# Tuning a minibinder against a Chloroflexales NUDIX hydrolase

The target is a NUDIX hydrolase from Chloroflexales.

Target sequence: MTMPDSSDQITPSIFAVGGVIYRCRRRDGKPEILIIKKRNGFWTLPKGRIEPGEHELVALHREMREETGLRVVIIAAGETLIYPIIKGDTLCTKQVHYFLVRAHGGKLRLSKAEKIERARWCTLRVAMERIHNPRLHPVVRWAAHQLGITLPL

Starting binder: QPVEYQDQEEFLKLAKYLEKRYSPEQVVKFFKKGFKEYEFSDILDFIKNNHSPEYAEKLKKEYERQEALQ

A model of the two together, with the target as the first chain:
């Protein structure tokens, strides 16, 4: 039995999209991004699976609306995170393509179906402090760079 | 600090899946490659506290062996 590599393309892939949703704060124009807290207690970025036959950009708009209630404008495509998961009894490779998106319409809502307990707009620095998943730190740093924000090392 | 996977249940399922099917040597290599962003001690602590202290110890010894060869 060949041991699968966590990034090996011989395992089945599950494709998803995620969003760094930002807004400009009215009082000073400073960008804030949306972080969500799931019922498991950890802060993260909104993401969701691409449905069969669905284009990833269609999925991005749909998932941001489903997860957060927000409509968005796509600003930039970022990196794809690749990591292993178990779906049912099968080892799969999850691939999550992250985008920088601007909030533009809709109303922020907590999704009960996605187990979202809280949502917060925060600065890029606060997002780095609250998101403890180290896979997401490069995504937040990339978004900060796109938005002209310098973060401490 | 606990291992922060987007779903700790997902990580536990992965750890159990690997234990059932692969040697400690193979599992340590898998985690080193696929979980580079994590300290290996955090992975071990999660397995110790949520699955099997005995298995965590096996993985720890194997990890130390592999690190000594670098």
């Amino acid at each position: 039995m060949t041991m699968p590599d966590s990034s090996d393309q011989i395992t089945p892939s599950i494709f998803a999209v995620g969003g760094v949703i930002y807004r400009c704060r009215r009082r000073d124009g400073k960008p804030e991004i949306l972080i969500i807290k799931k019922r498991n207690g950890f802060w993260t970025l909104p993401k969701g699976r691409i449905e069969p036959g669905e284009h990833e950009l269609v999925a991005l708009h749909r998932e941001m609306r489903e997860e957060t209630g927000l409509r968005v404008v796509i600003i930039a495509a970022g990196e794809t995170l690749i990591y292993p998961i178990i779906k049912g009894d099968t080892l799969c490779t999850k691939q999550v393509h992250y985008f920088l998106v601007r909030a533009h319409g809709g109303k922020l809502r907590l999704s009960k179906a996605e187990k979202i307990e809280r949502a917060r707009w925060c600065t890029l620095r606060v997002a780095m402090e609250r998101i403890h998943n180290p896979r997401l730190h490069p995504v937040v740093r990339w978004a900060a760079h796109q938005l002209g924000i310098t973060l401490p090392l | 600090q606990p291992v922060e996977y987007q779903d700790q249940e997902e990580f536990l399922k992965l750890a159990k899946y690997l234990e059932k099917r692969y040697s400690p040597e193979q599992v340590v290599k898998f985690f080193k490659k696929g979980f580079k962003e994590y300290e290996f001690s955090d992975i071990l602590d999660f397995i110790k506290n949520n699955h099997s202290p005995e298995y965590a110890e096996k993985l720890k010894k194997e990890y130390e062996r592999q690190e000594a060869l670098q």

All structures and binding outcomes here are computed predictions, not laboratory measurements.

## 1. Asp7Leu

Asp7, in the binder's N-terminal loop, only grazes target Asn40. With Asp7Leu, binding is predicted to be disfavoured relative to the starting design, our first template.

The variant has no reliable pose, so the contacts offer no explanation. Leucine may simply be a poor fit for a largely exposed loop position.

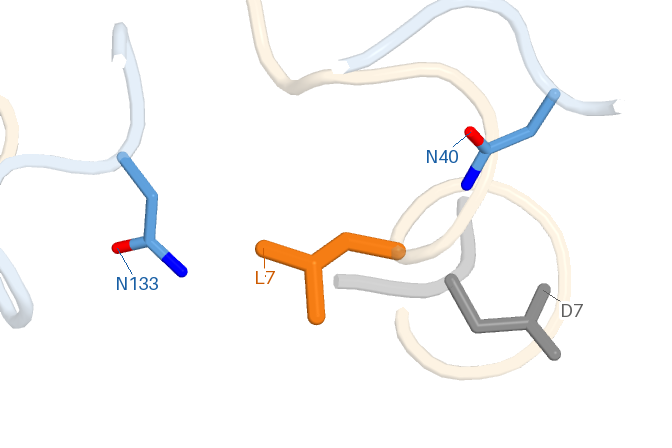
Asp7Leu laid onto the earlier pose near target Asn40 and Asn133, with the old side chain gray, the new one orange and target residues blue. In every panel, a dashed line is a polar contact in that particular model; the text counts only contacts that most of the models share.

## 2. Phe35Ile/Tyr38Phe

Both positions follow the binder's second helix. Phe35 rests on target Pro84, while Tyr38 hydrogen-bonds to target Asn133 and lies against Pro134 and Arg135. Predicted affinity falls relative to the template.

Again, no trustworthy pose emerges. Losing either the ring at 35 or the hydroxyl at 38 could be responsible.

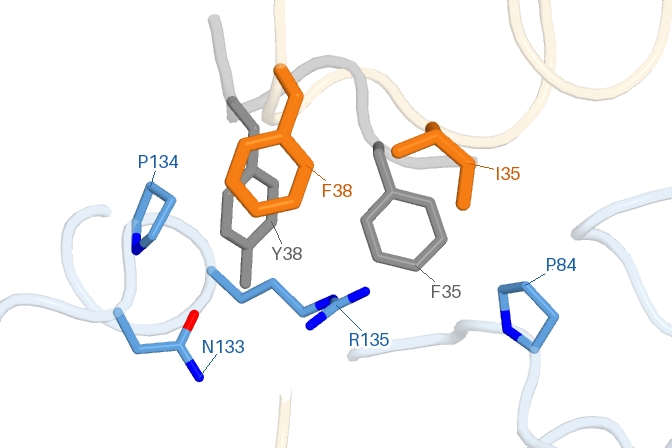
Phe35Ile/Tyr38Phe with target Pro84, Asn133, Pro134 and Arg135.

## 3. Gly34His

Gly34, in the second helix, hydrogen-bonds through its backbone to target Ser6 and Arg135. This variant's predicted affinity is much higher, and it becomes the template.

His34 keeps the backbone bond to Arg135, hydrogen-bonds to the backbone of Ser6 and packs against target Pro84. The ring probably fills space that glycine leaves empty, and histidine also suits a helix better.

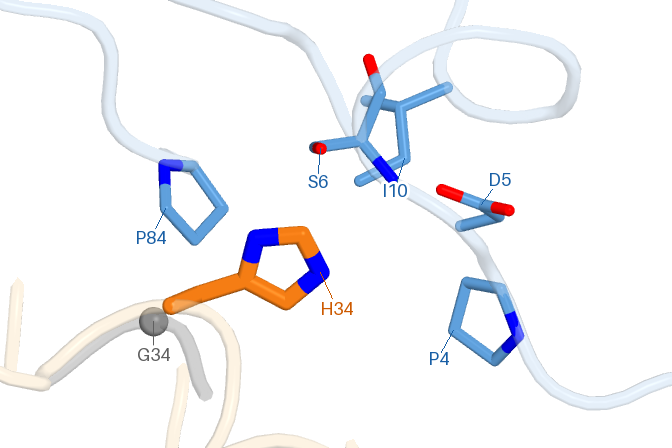
Gly34His with target Pro4, Asp5, Ser6, Ile10 and Pro84.

## 4. Tyr22Phe

Tyr22, between the first two helices, makes only slight contact with target Pro4 in the current template. Binding is predicted to be essentially unaffected, so the template stays.

Phe22 lies against target Met1, Met3 and Pro4. The extra packing brings no clear gain, perhaps because the target's N-terminus is flexible.

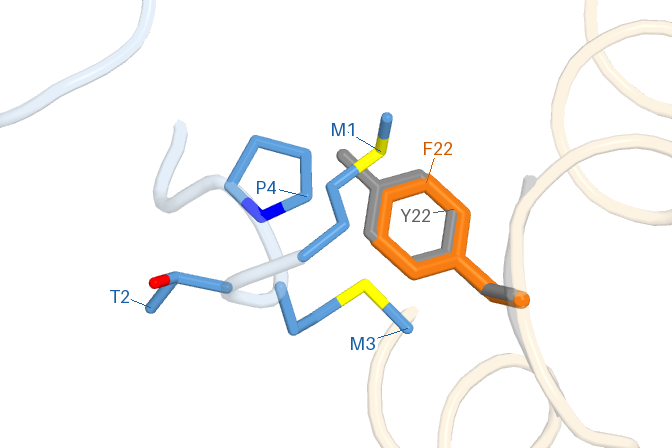
Tyr22Phe with target Met1, Thr2, Met3 and Pro4.

## 5. Glu4Asp

Glu4, in the N-terminal loop, touches target Phe42 and His132 and hydrogen-bonds to the latter. Predicted affinity rises, and Asp4 joins His34 in the template.

Asp4 packs against target Phe42 and Asn133 and forms a backbone-to-backbone hydrogen bond with His132. Binder Pro2 now reaches Phe42 too. The shorter side chain seems to let the loop settle closer.

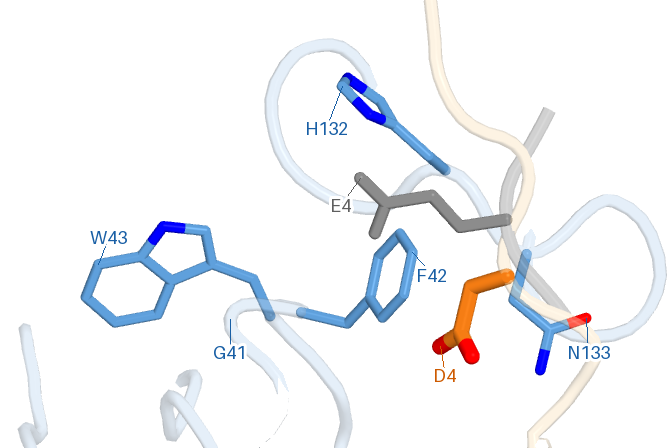
Glu4Asp with target Gly41, Phe42, Trp43, His132 and Asn133.

## 6. Glu37Lys

Glu37, in the loop after the second helix, sits against target Pro134 and Arg135 and forms a salt bridge with that arginine. Predicted affinity is far lower than the template's.

Lys37 retains only the Pro134 contact. The likely cause is charge reversal, which removes the salt bridge and puts two positive groups close together.

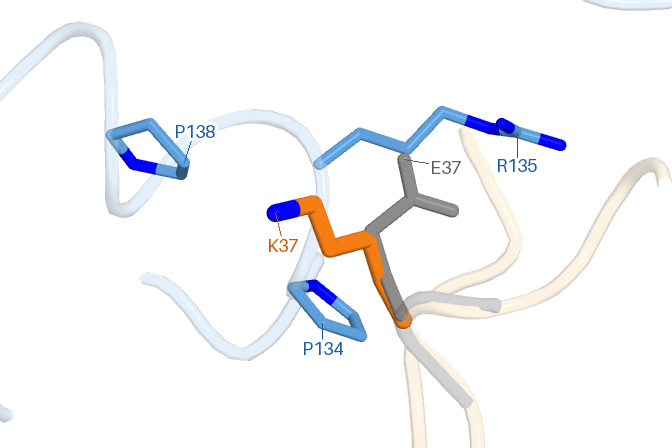
Glu37Lys with target Pro134, Arg135 and Pro138.

## 7. Asp4Leu

Back to Asp4, which contacts target Phe42 and Asn133 and bonds to the backbone of His132. Under Asp4Leu, the interaction is predicted to be disfavoured.

Leu4 finds no stable contact, and binder Gln1, Pro2 and Val3 lose their holds on target His132, Phe42 and Pro134, respectively. Despite the nearby aromatic ring, a branched hydrocarbon apparently cannot seat this loop.

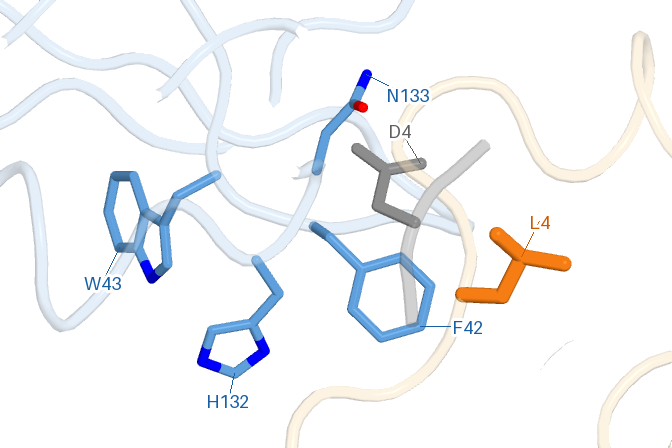
Asp4Leu with target Phe42, Trp43, His132 and Asn133.

## 8. Asp4Gly

This mutation removes the same side chain from beside target Phe42 and Asn133 altogether. Modelled affinity drops.

Gly4 merely brushes the site, and binder Gln1 and Val3 again lose contacts. Smaller is not enough: aspartate probably supplies both packing and a loop shape that flexible glycine cannot maintain.

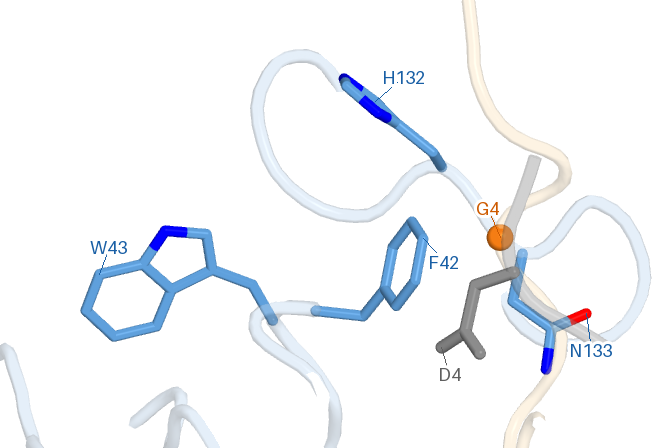
Asp4Gly with target Phe42, Trp43, His132 and Asn133.

## 9. Asp4Glu/Glu37Gly

Here Asp4, bonded to target His132, reverts to glutamate, while Glu37, the partner of target Arg135, loses its side chain. The variant's predicted affinity is much lower.

Glu4 touches Phe42 and His132 without the backbone bond, and Gly37 hardly reaches target Pro134. Steps 5 and 6 suggest both mutations cost something, though their shares are unknown.

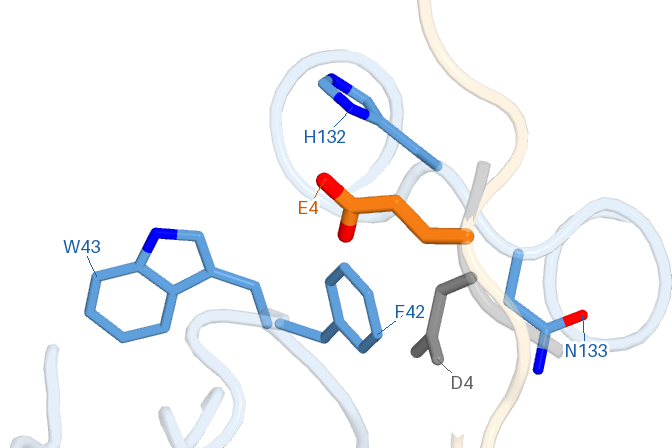
Asp4Glu with target Phe42, Trp43, His132 and Asn133.

## 10. Lys13Tyr

Lys13, in the first helix, leans on target Ile86. The model disfavours binding with tyrosine here.

Tyr13 makes only marginal contact with Ile86. Lysine's flexible chain may follow that surface better than a rigid ring, and its charge may suit nearby target Asp89, although no salt bridge is seen.

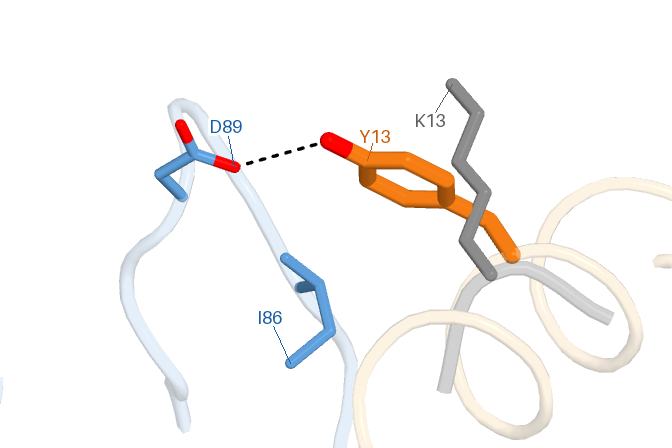
Lys13Tyr with target Ile86 and Asp89.

## 11. Tyr5Ser

Tyr5, in the N-terminal loop, just grazes target Asn133. With serine, expected affinity falls.

Ser5 gains a hydrogen bond to the backbone of target Asn40 and packs against Asn40 and Phe42. However, the binder's first three residues lose contacts, so the loop seems to trade a better arrangement for a local gain.

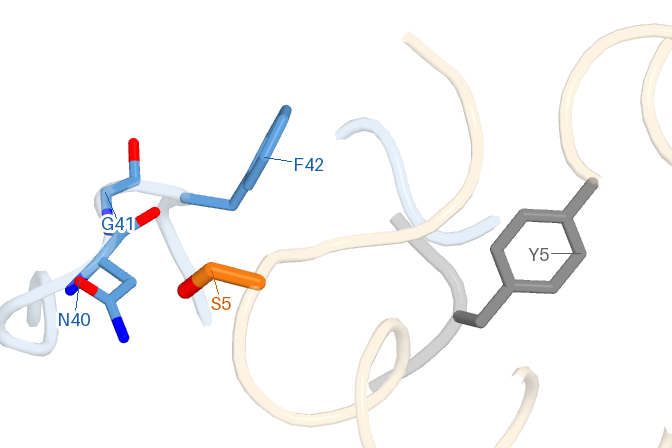
Tyr5Ser with target Asn40, Gly41 and Phe42, the old binder laid onto the new pose.

## 12. Asp4Glu/Tyr38Glu

Asp4 contacts target Phe42, His132 and Asn133, while Tyr38 bonds to Asn133 and covers Pro134 and Arg135. Predicted affinity for this double variant is far lower.

Glu4 keeps the backbone bond to His132 this time, but Glu38 makes no lasting contact, even with an arginine nearby. Losing the ring probably hurts, though the reversion at 4 is mixed in.

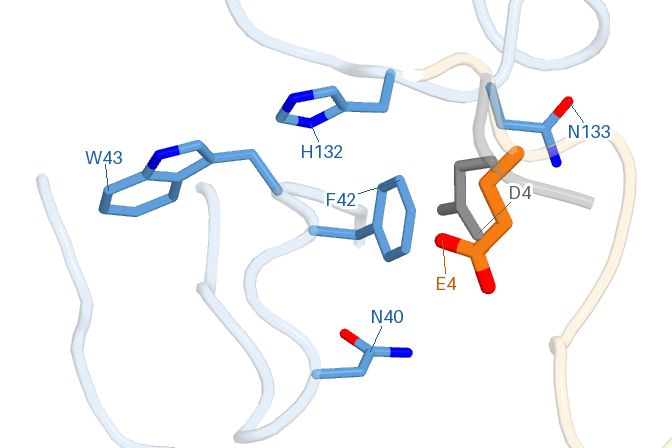
Asp4Glu with target Asn40, Phe42, Trp43, His132 and Asn133.

## 13. Val3Ile/Phe30Asn

Val3 touches target Pro134. Phe30, in the second helix, packs against target Met3, Pro4 and Pro84. The interaction is predicted to be strongly disfavoured.

The pose shifts. Ile3 still touches Pro134, whereas Asn30 only skims Met3 and Pro84. A small polar residue on that hydrophobic patch is the likelier culprit, but neither mutation is tested alone.

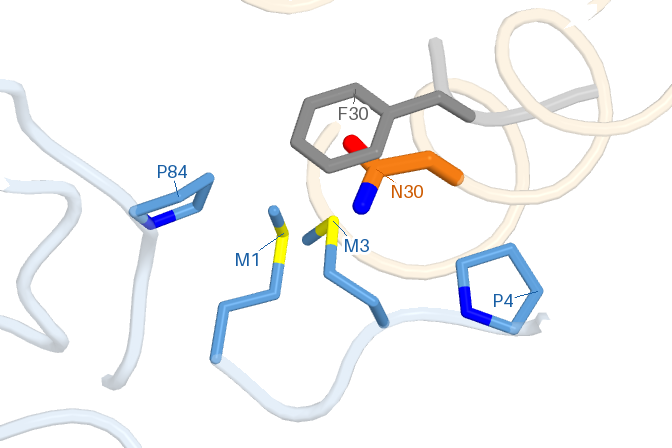
Phe30Asn with target Met1, Met3, Pro4 and Pro84.

## 14. Gln8Asn/Lys33Phe

Gln8, in the first helix, rests on target Phe42. Lys33, in the second, packs against target Asp5 and hydrogen-bonds to its backbone. Predicted affinity rises, and both mutations enter the template.

Asn8 has little contact with Phe42, while Phe33 lies across target Asp5 and Ser6. Broader ring packing might outweigh the lost hydrogen bond, but the gain belongs to the pair.

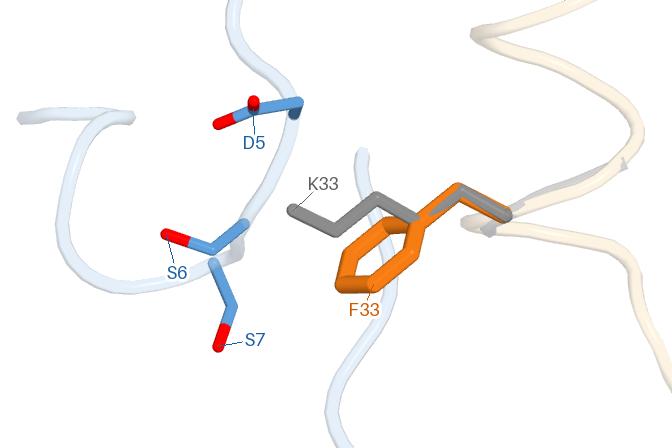
Lys33Phe with target Asp5, Ser6 and Ser7.

## 15. Gln6Glu/Val27Thr

Gln6, in the N-terminal loop, packs against target Lys47 and hydrogen-bonds to Asn133. Val27, in the second helix, grazes target Met3. Predicted affinity is similar, so the template is unchanged.

Glu6 forms salt bridges with target Lys47 and Lys94 and hydrogen-bonds to Tyr83, while Thr27 makes no consistent contact. The new charge pairs may only repay the lost Asn133 bond and the cost of shedding water.

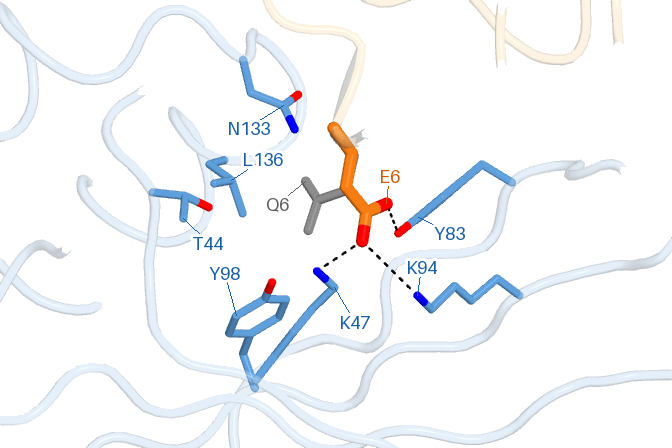
Gln6Glu with target Thr44, Lys47, Tyr83, Lys94, Tyr98, Asn133 and Leu136.

## 16. Phe35Met/Tyr38Val

Phe35 now packs against target Pro84 and Arg135, and Tyr38 still contacts Asn133, Pro134 and Arg135. The model strongly disfavours this variant's binding.

Met35 scarcely reaches Arg135, and Val38 keeps only Pro134. Binder Asp4 and Gln6 also lose their hydrogen bonds to target His132 and Asn133. Together with step 2, this suggests the aromatic pair supports the wider interface.

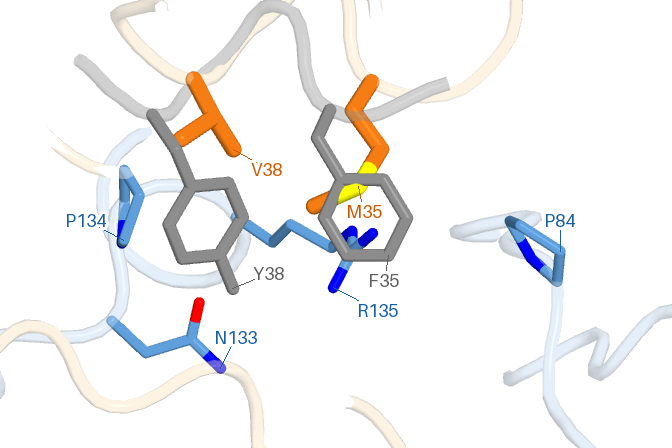
Phe35Met/Tyr38Val with target Pro84, Asn133, Pro134 and Arg135.

## The resulting design

The best design is the step 14 template, Glu4Asp/Gln8Asn/Lys33Phe/Gly34His. It is predicted to bind much better than the starting binder, with a confidently modelled interface.

Final binder: QPVDYQDNEEFLKLAKYLEKRYSPEQVVKFFKFHFKEYEFSDILDFIKNNHSPEYAEKLKKEYERQEALQ

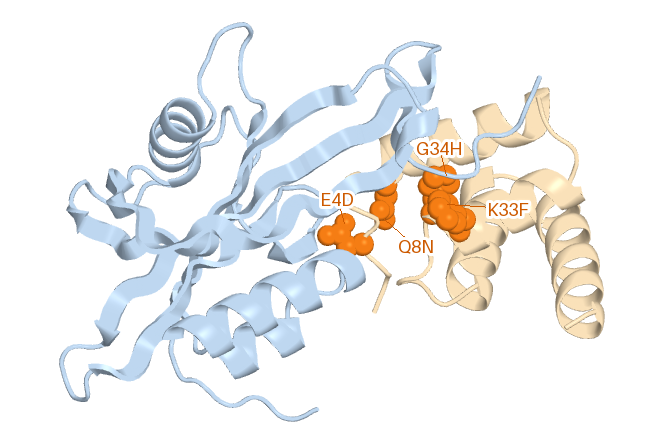
The final complex, with the target pale blue, the binder pale orange and side chains that differ from the start as orange spheres.

## What this target wants

The predictions favour rings around target Pro84 and the Asn133–Arg135 stretch. Binder His34 gives the clearest single gain. Phe30, Phe35 and Tyr38 look worth keeping, although they are only changed within double mutants. Position 37 is best left acidic, facing target Arg135.

At binder position 4, aspartate is favoured over glutamate, leucine and glycine, and Asp7 and Tyr5 both outperform their replacements. Binder Lys13, Leu14 and Tyr17 cover target Ile86, with lysine preferred to tyrosine at 13. Phe33 along the target's N-terminal segment is favoured in combination with Asn8.

The predictions argue against a positive charge at 37, stripping the central aromatic residues, or loosening the binder's N-terminal loop. Extra contacts alone, as at binder positions 5, 6 and 22, do not guarantee better predicted binding.